# Substitutions in a nanobody against the Lj965 prophage protein

Target, the Lj965 prophage protein: MLTQTEADALIAMRKHFRSSHNISLLPGVDETYELIGTDHREGFFLDLWRGTIRLSKYKLQTRGRMIIVLVRLDINGAPHTNPDGQKLDGTHIHIYREGFEDKWAFPVDPAVFRNIDNVGTTFEDFCLFCHIEEIPPYQEVLL

Starting nanobody, numbered sequentially along its chain: QVQLVESGGGLVQPGRSLRLSCAASGYNISGTLMAWYRQAPGKQRELVASIYNDDRIHYADSVKGRFTISRDNGKNTVYLQMNSLKPEDTAVYYCNVPNGLYWGQGTQVTVSS

A model of the two together, with the target as the first chain:
């Protein structure tokens, strides 16, 4: 359980990959990558999932403190209903809220996510949003 | 506690300009997404403009070329310069931060002859 001040600080903290191994964004990916905060005290995880049937369906997620979802981007997933009853379609972004965990979601903003039809571009934009720097090479194409 | 305080709204004639400000406290706006939304009577709240770092800005089609979003990280403040105002710009304007739970109280903009 995080206070909102703690959660906001963890989201804003600059993060690097612990390993420089290539990142997979291929259809069917279900991978977790370890991150380290630049303070060398906080550990994070980057979770990547991409559908096999609907290739435009994918999920990108940053966790802190081992298990706490800080930010989750859902693209072409299931619709979501916020705690106040607001309905969002299958494309939305969850951001940690004290007392609500990852249950609050918001529309995906085009200033942050330039082209959600391209998983590579969206991955880069998600990393920027979560302050994940020095991204290793990644593969998104079977073509 | 995060607080967002909008100011600068008012009643103006068509073709005139207004500058809205959103002062944030308890939250550092540097390097984050900040947005202006508006809600006209009988309509859903809609995104007007957003700024993510000074390089990435989005405008609704209805305001492109007339409105300019900017921020001053030193003052922890976001601005919306609204030029060539039209009656259809009449709405309550809200400042917003990424988690959507941090909204200002809104500032009324009324464009009427």
């Amino acid at each position: 359980m995080l206070t909102q001040t703690e959660a906001d600080a963890l989201i804003a903290m600059r993060k690097h990959f612990r390993s420089s191994h290539n990142i997979s964004l291929l259809p069917g990916v279900d991978e977790t990558y370890e991150l380290i905060g630049t303070d060398h005290r906080e550990g994070f995880f980057l979770d990547l999932w991409r559908g096999t049937i609907r290739l435009s369906k994918y999920k990108l997620q940053t966790r802190g403190r081992m298990i706490i979802v800080l930010v989750r981007l859902d693209i072409n997933g299931a619709p979501h209903t916020n705690p106040d009853g607001q309905k969002l379609d299958g494309t939305h972004i969850h951001i940690y809220r004290e007392g609500f965990e990852d249950k609050w979601a918001f529309p995906v903003d085009p200033a942050v996510f330039r082209n959600i039809d391209n998983v590579g571009t969206t991955f880069e934009d998600f990393c920027l949003f979560c302050h994940i720097e020095e991204i290793p090479p990644y593969q998104e194409v079977l073509l | 506690q995060v607080q967002l305080v909008e100011s600068g709204g008012g009643l103006v004639q068509p073709g005139r300009s207004l500058r809205l400000s959103c002062a944030a406290s308890g939250y550092n706006i540097s390097g984050t997404l900040m947005a202006w939304y508006r809600q006209a009577p009988g309509k859903q709240r809609e995104l007007v403009a957003s700024i993510y770092n000074d390089d990435r800005i989005h405008y609704a089609d209805s305001v492109k070329g007339r409105f300019t979003i900017s921020r001053d990280n030193g003052k922890n403040t976001v601005y919306l310069q609204m030029n060539s105002l039209k009656p259809e710009d009449t709405a309550v304007y809200y400042c917003n931060v990424p988690n959507g739970l941090y909204w200002g109280q809104g500032t009324q903009v009324t464009v009427s002859s």

All structures and binding effects described here were computed, not measured.

## 1. S50Y

The first variant placed tyrosine at binder S50 in CDR2, which hydrogen-bonded to target D109. Compared with the starting design, predicted binding was far weaker. No reliable complex emerged, possibly because the ring could not fit where a small hydroxyl had met the aspartate. The starting sequence remained the working design.

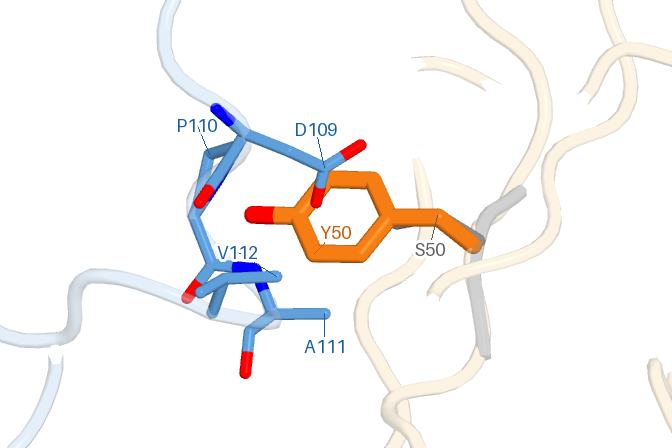
S50Y laid onto the earlier pose, with the old side chain gray, the new one orange and target D109, P110, A111 and V112 blue. Here and below, any dashes link polar atoms that lie close in one sampled model; a bond that most other predictions lack is treated as absent in the text.

## 2. G31S/Y52I/Y102D

Binder Y52 lay against target A111, V112, L128 and F129, hydrogen-bonding to the backbone of L128 and F129. Binder G31 only grazed target H131, as binder Y102 did target Q4 and D8. This variant was predicted to bind far less tightly than the working design and was dropped. Its placement was uncertain. Losing the aromatic ring at 52 was a plausible cause, though no substitution was tested alone.

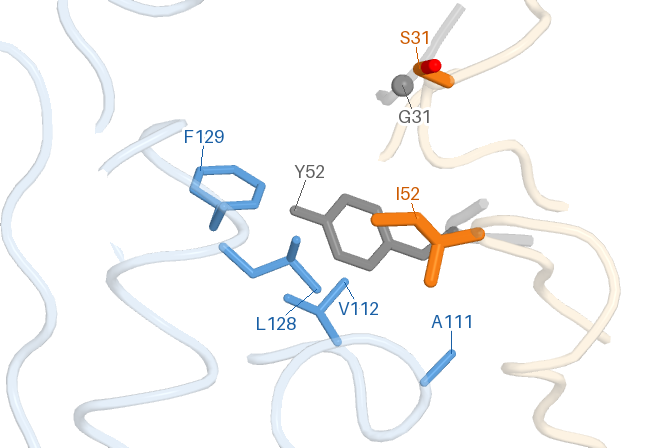
Y52I and G31S with target A111, V112, L128 and F129.

## 3. Y52L/H58Y/P98Q

Binder Y52 changed again, together with H58, which rested on target P110 and A111, and binder P98, which brushed target F106. The computed outcome was strongly negative for binding, and the working design stood. There was no dependable structure to inspect, but this second aliphatic replacement also suggested that position 52 needed a ring.

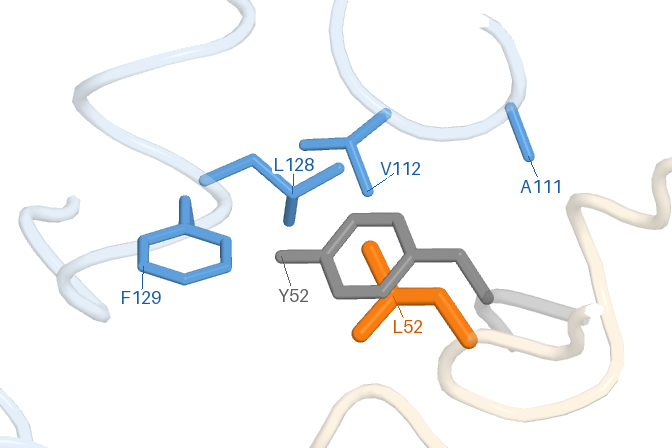
Y52L with target A111, V112, L128 and F129.

## 4. Y27R/L33M/P98G

Binder Y27 had no consistent contact, L33 in CDR1 touched target D109 and V112, and binder P98 skimmed target F106. Under this variant, the modelled interaction was heavily disfavoured, so nothing was kept. Without a credible pose, contacts could not explain the loss, though glycine may have loosened CDR3 or methionine fitted poorly.

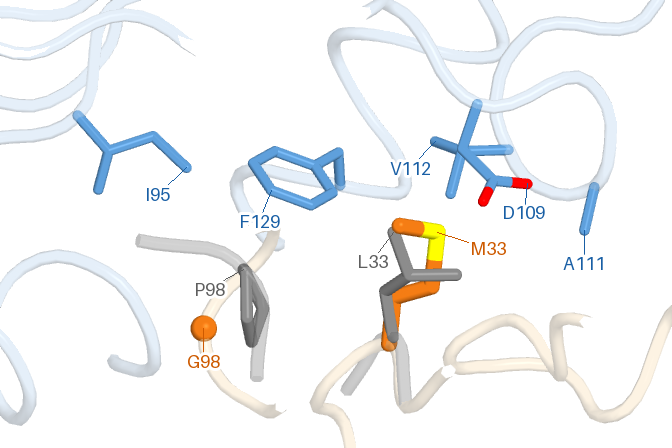
L33M and P98G laid onto the earlier pose, with target I95, D109, V112 and F129.

## 5. D54P/H58F

In CDR2, binder D54 made no lasting contact, while H58 sat on target P110 and A111. The binder with D54P/H58F was expected to bind more avidly, and it became the working design. F58 kept the same partners, and P54 still had none. Phenylalanine may have suited the nonpolar patch better, or proline may have stiffened the loop; their effects could not be separated.

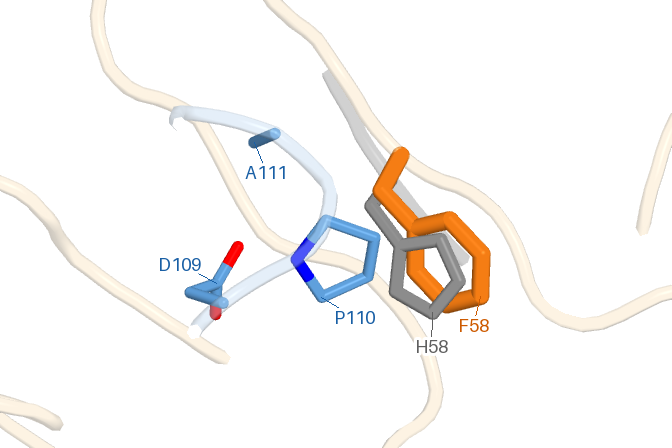
H58F with target D109, P110 and A111.

## 6. N99F

In the working design, binder N99 in CDR3 touched target I95 and hydrogen-bonded through its own backbone to target R97. With N99F included, the binder was predicted to outbind the working design, and the substitution was carried forward. F99 preserved the backbone bond and nestled among target I93, I95, F106 and F129. The gain probably came from covering this hydrophobic cluster, which a small polar amide had left largely unused.

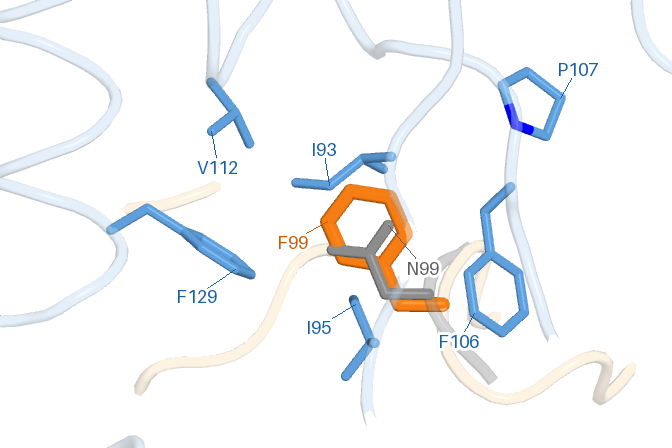
N99F with target I93, I95, F106 and F129.

## 7. Y52F/F99Y/L101Q

Binder Y52 now touched target A111, V112 and F129, without its earlier hydrogen bonds. Binder F99 occupied the hydrophobic cluster, and L101 leaned on target W104 and F106. Against the working design, computed binding was stronger, and all three substitutions were adopted.

Y99 retained the cluster and hydrogen-bonded to the backbone of target P107 and D109, while its bond to target R97 disappeared. Binder Q101 bonded to R97 instead and still touched F106. Binder F52 lay against target V112, L128 and F129. Elsewhere, the backbone of binder G31 gained a bond to target H131, binder R56 reached target L128 but lost a bond to the A111 backbone, and binder L33 left target V112. Adding hydrogen bonds while preserving aromatic packing likely helped.

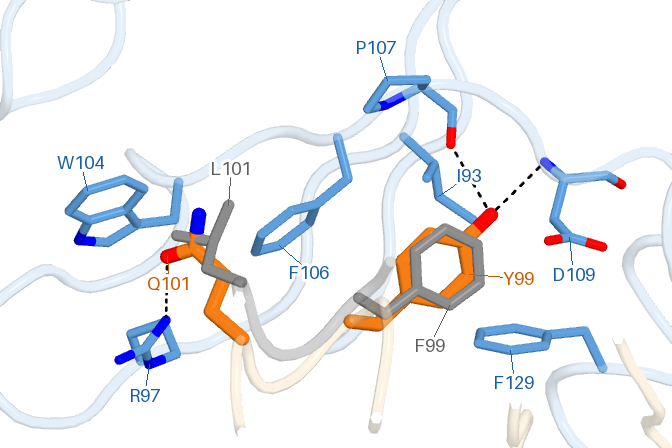
F99Y and L101Q with target I93, R97, W104, F106, P107 and D109.

## 8. G31I/L33I/Y99H

Binder G31 bonded to target H131, binder L33 touched target D109, and binder Y99 linked the cluster to the target backbone. The computed effect on binding was negative, and the variant was set aside. I31 met target D8 and A12 but lost the H131 bond, while I33 added target V112 and F129. H99 kept the cluster and the bond to target P107, but not that to D109. Extra packing apparently did not repay the lost hydrogen bonds.

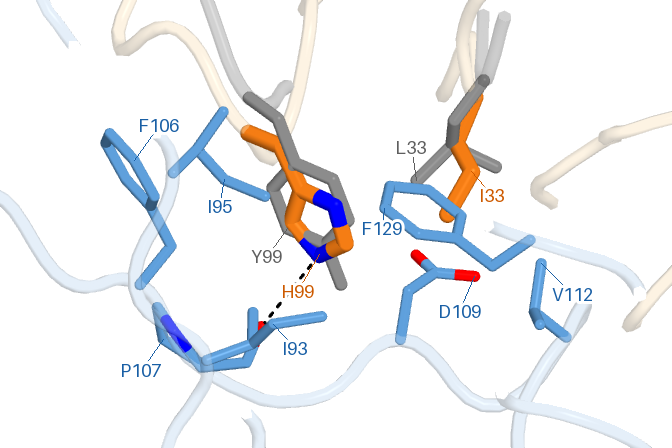
Y99H and L33I with target I93, I95, F106, P107, D109, V112 and F129.

## 9. R56N/P98Y/Y99F

Binder R56 formed a salt bridge with target D125, bonded to the V112 backbone and touched L128 and the like-charged R114. Binder P98 lightly met target F106, while binder Y99 filled the cluster. Under these substitutions, interaction was predicted to be disfavoured, and they were discarded.

N56 kept none of the arginine's contacts, bonding only to the backbone of target A111. Y98 took over the cluster and the bond to target P107, leaving F99 against target I11 and F129. Binder Q101 lost its bond to target R97, although binder Y27 and Y102 engaged target D8. The missing salt bridge or the rearranged CDR3 could each have been costly.

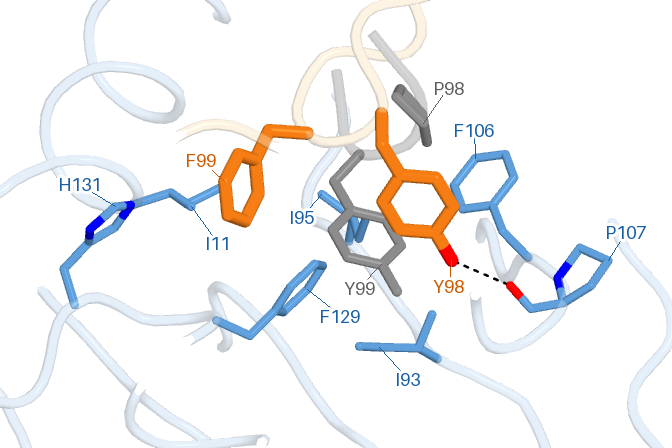
Y99F and P98Y, with the old binder laid onto the new pose, beside target I11, I93, I95, F106, P107 and F129.

## 10. F58N/Y99F

Binder F58 covered target P110 and A111, and binder Y99 bonded to the backbone of target P107 and D109. The binder with F58N/Y99F was expected to bind less avidly than the working design, which was retained. N58 reached only P110. F99 held the cluster but had no hydroxyl for those bonds, and binder Q101 again lost its bond to target R97. Both reduced nonpolar cover and lost hydrogen bonding may have contributed.

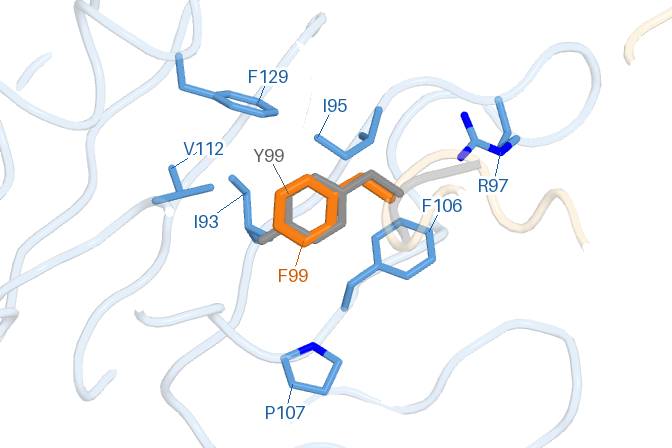
Y99F with target I93, I95, R97, F106, P107 and F129.

## 11. Y99R

This substitution changed only binder Y99, whose ring sat among target I93, I95, F106 and F129. With arginine there, the binder was predicted to underperform the working design by a wide margin, so tyrosine stayed. R99 touched only target I11 and I95, and the bonds to the target backbone vanished. A flexible, charged side chain was probably a poor match for this hydrophobic site.

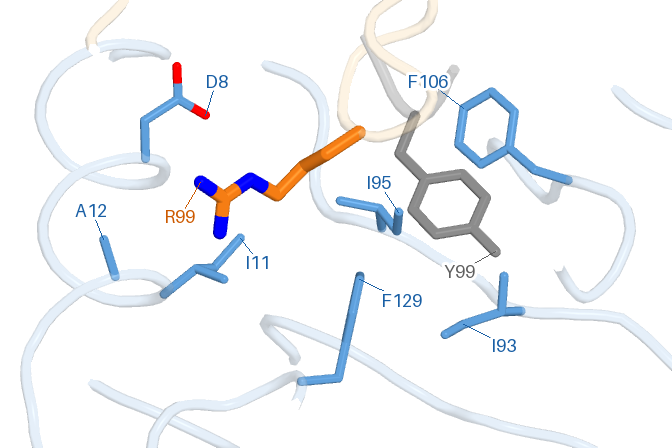
Y99R with target I11, I93, I95, F106 and F129.

## 12. L33D

Binder L33 rested against target D109. Relative to the working design, modelled binding with L33D was far weaker, and leucine was kept. No trustworthy bound arrangement was found. Placing one carboxylate beside another likely caused repulsion, in addition to removing leucine's packing.

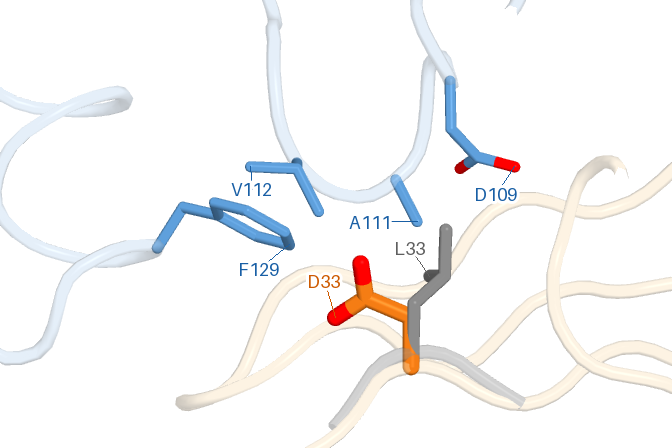
L33D laid onto the earlier pose, with target D109, A111, V112 and F129.

## 13. L33W/S50Y/F58L

Binder L33 and S50 both met target D109, while binder F58 lay over target P110 and A111. Predicted binding was much weaker than for the working design, and the variant was rejected. It could not be placed with confidence. S50Y alone had done the same to the starting design, so crowding near D109 was a reasonable inference, perhaps worsened by tryptophan.

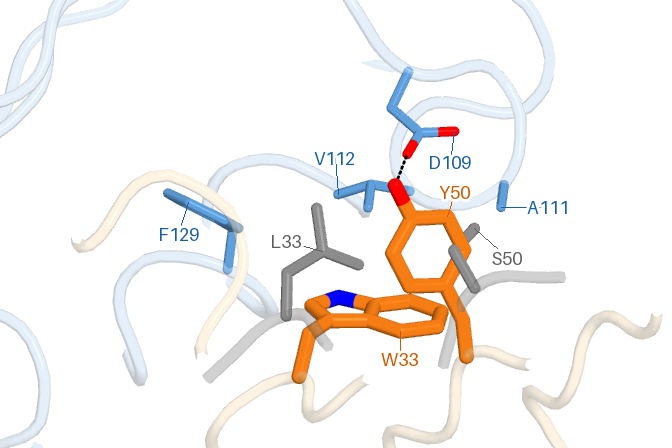
S50Y and L33W with target D109, A111, V112 and F129.

## 14. S30A/P98S

Binder S30 had no stable partner, and P98 made only glancing contact with target F106. By prediction, this variant might well bind as tightly as the working design, which stayed unchanged. Neither new residue steadily touched the target. Binder Y99 lost its bond to target P107, while binder Y27 packed against target D8 and binder Y102 hydrogen-bonded to it. These shifts may have cancelled out.

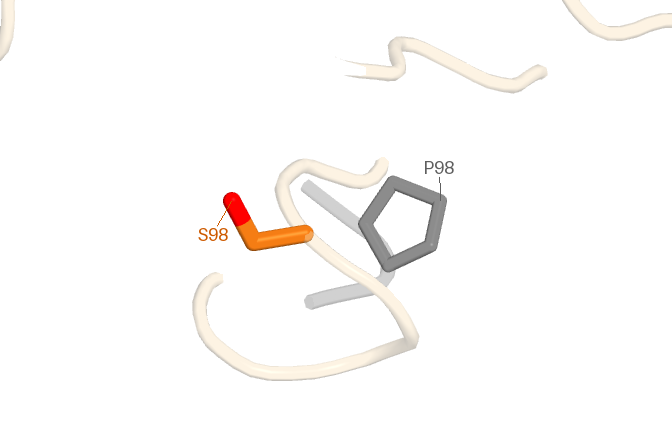
P98S, with the old binder laid onto the new pose and no target residue near enough to draw.

## 15. Y27F/L33M/F52L

Binder Y27 scarcely reached target D8, binder L33 touched target D109, and binder F52 spanned target V112, L128 and F129. The computed outcome was negative for binding, and the substitutions were not kept. F27 had no steady contact, M33 shifted to target A111 and V112, and L52 retained only L128. Despite some new packing elsewhere, binder S50 and G31 lost their bonds to target D109 and H131, respectively. Reduced coverage at 52 or the shift at 33 may have unsettled the interface.

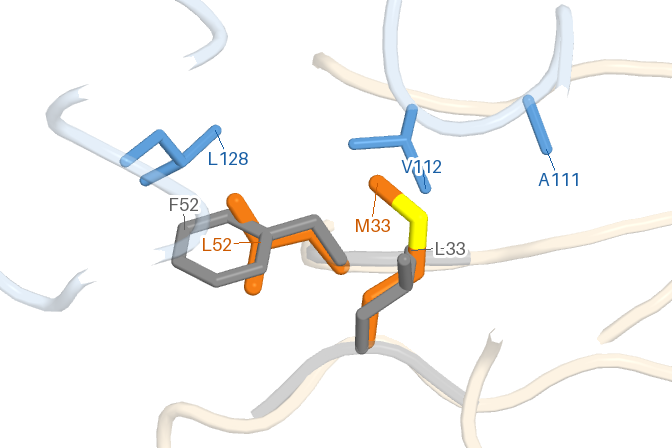
F52L and L33M, with the old binder laid onto the new pose, beside target A111, V112 and L128.

## What the predictions favour

The best design was variant 7, carrying Y52F/D54P/H58F/N99Y/L101Q relative to the start. It was predicted to bind far better than the starting nanobody, with a confidently modelled interface.

Final nanobody: QVQLVESGGGLVQPGRSLRLSCAASGYNISGTLMAWYRQAPGKQRELVASIFNPDRIFYADSVKGRFTISRDNGKNTVYLQMNSLKPEDTAVYYCNVPYGQYWGQGTQVTVSS

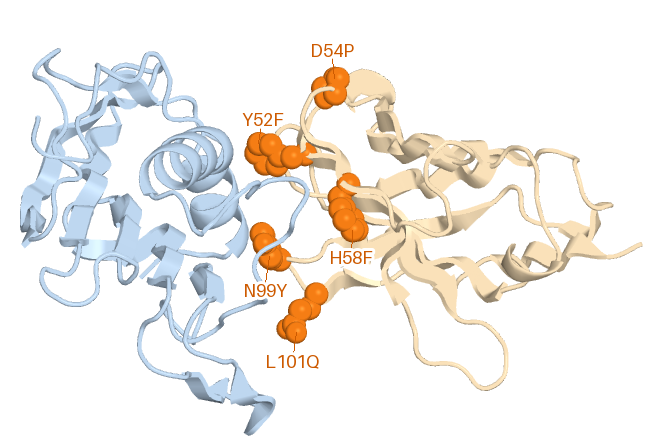
The final complex, with the target pale blue, the binder pale orange and side chains that differ from the start as orange spheres.

The predictions favoured an aromatic ring at binder position 99 against target I93, I95, F106 and F129, preferably tyrosine, which also bonded to the target backbone. They favoured phenylalanine at binder 52, against target V112, L128 and F129, and at binder 58, over target P110 and A111, although both positions changed only alongside others.

Polar contacts surrounded these rings: binder R56 paired with target D125, binder Q101 with target R97, and the backbone of binder G31 with target H131. Target D109 was best served by a small hydroxyl at binder 50 and leucine at 33. The predictions argued against bulk at 50, negative charge at 33, arginine at 99 and, less directly, replacing the ring at 52 with an aliphatic side chain.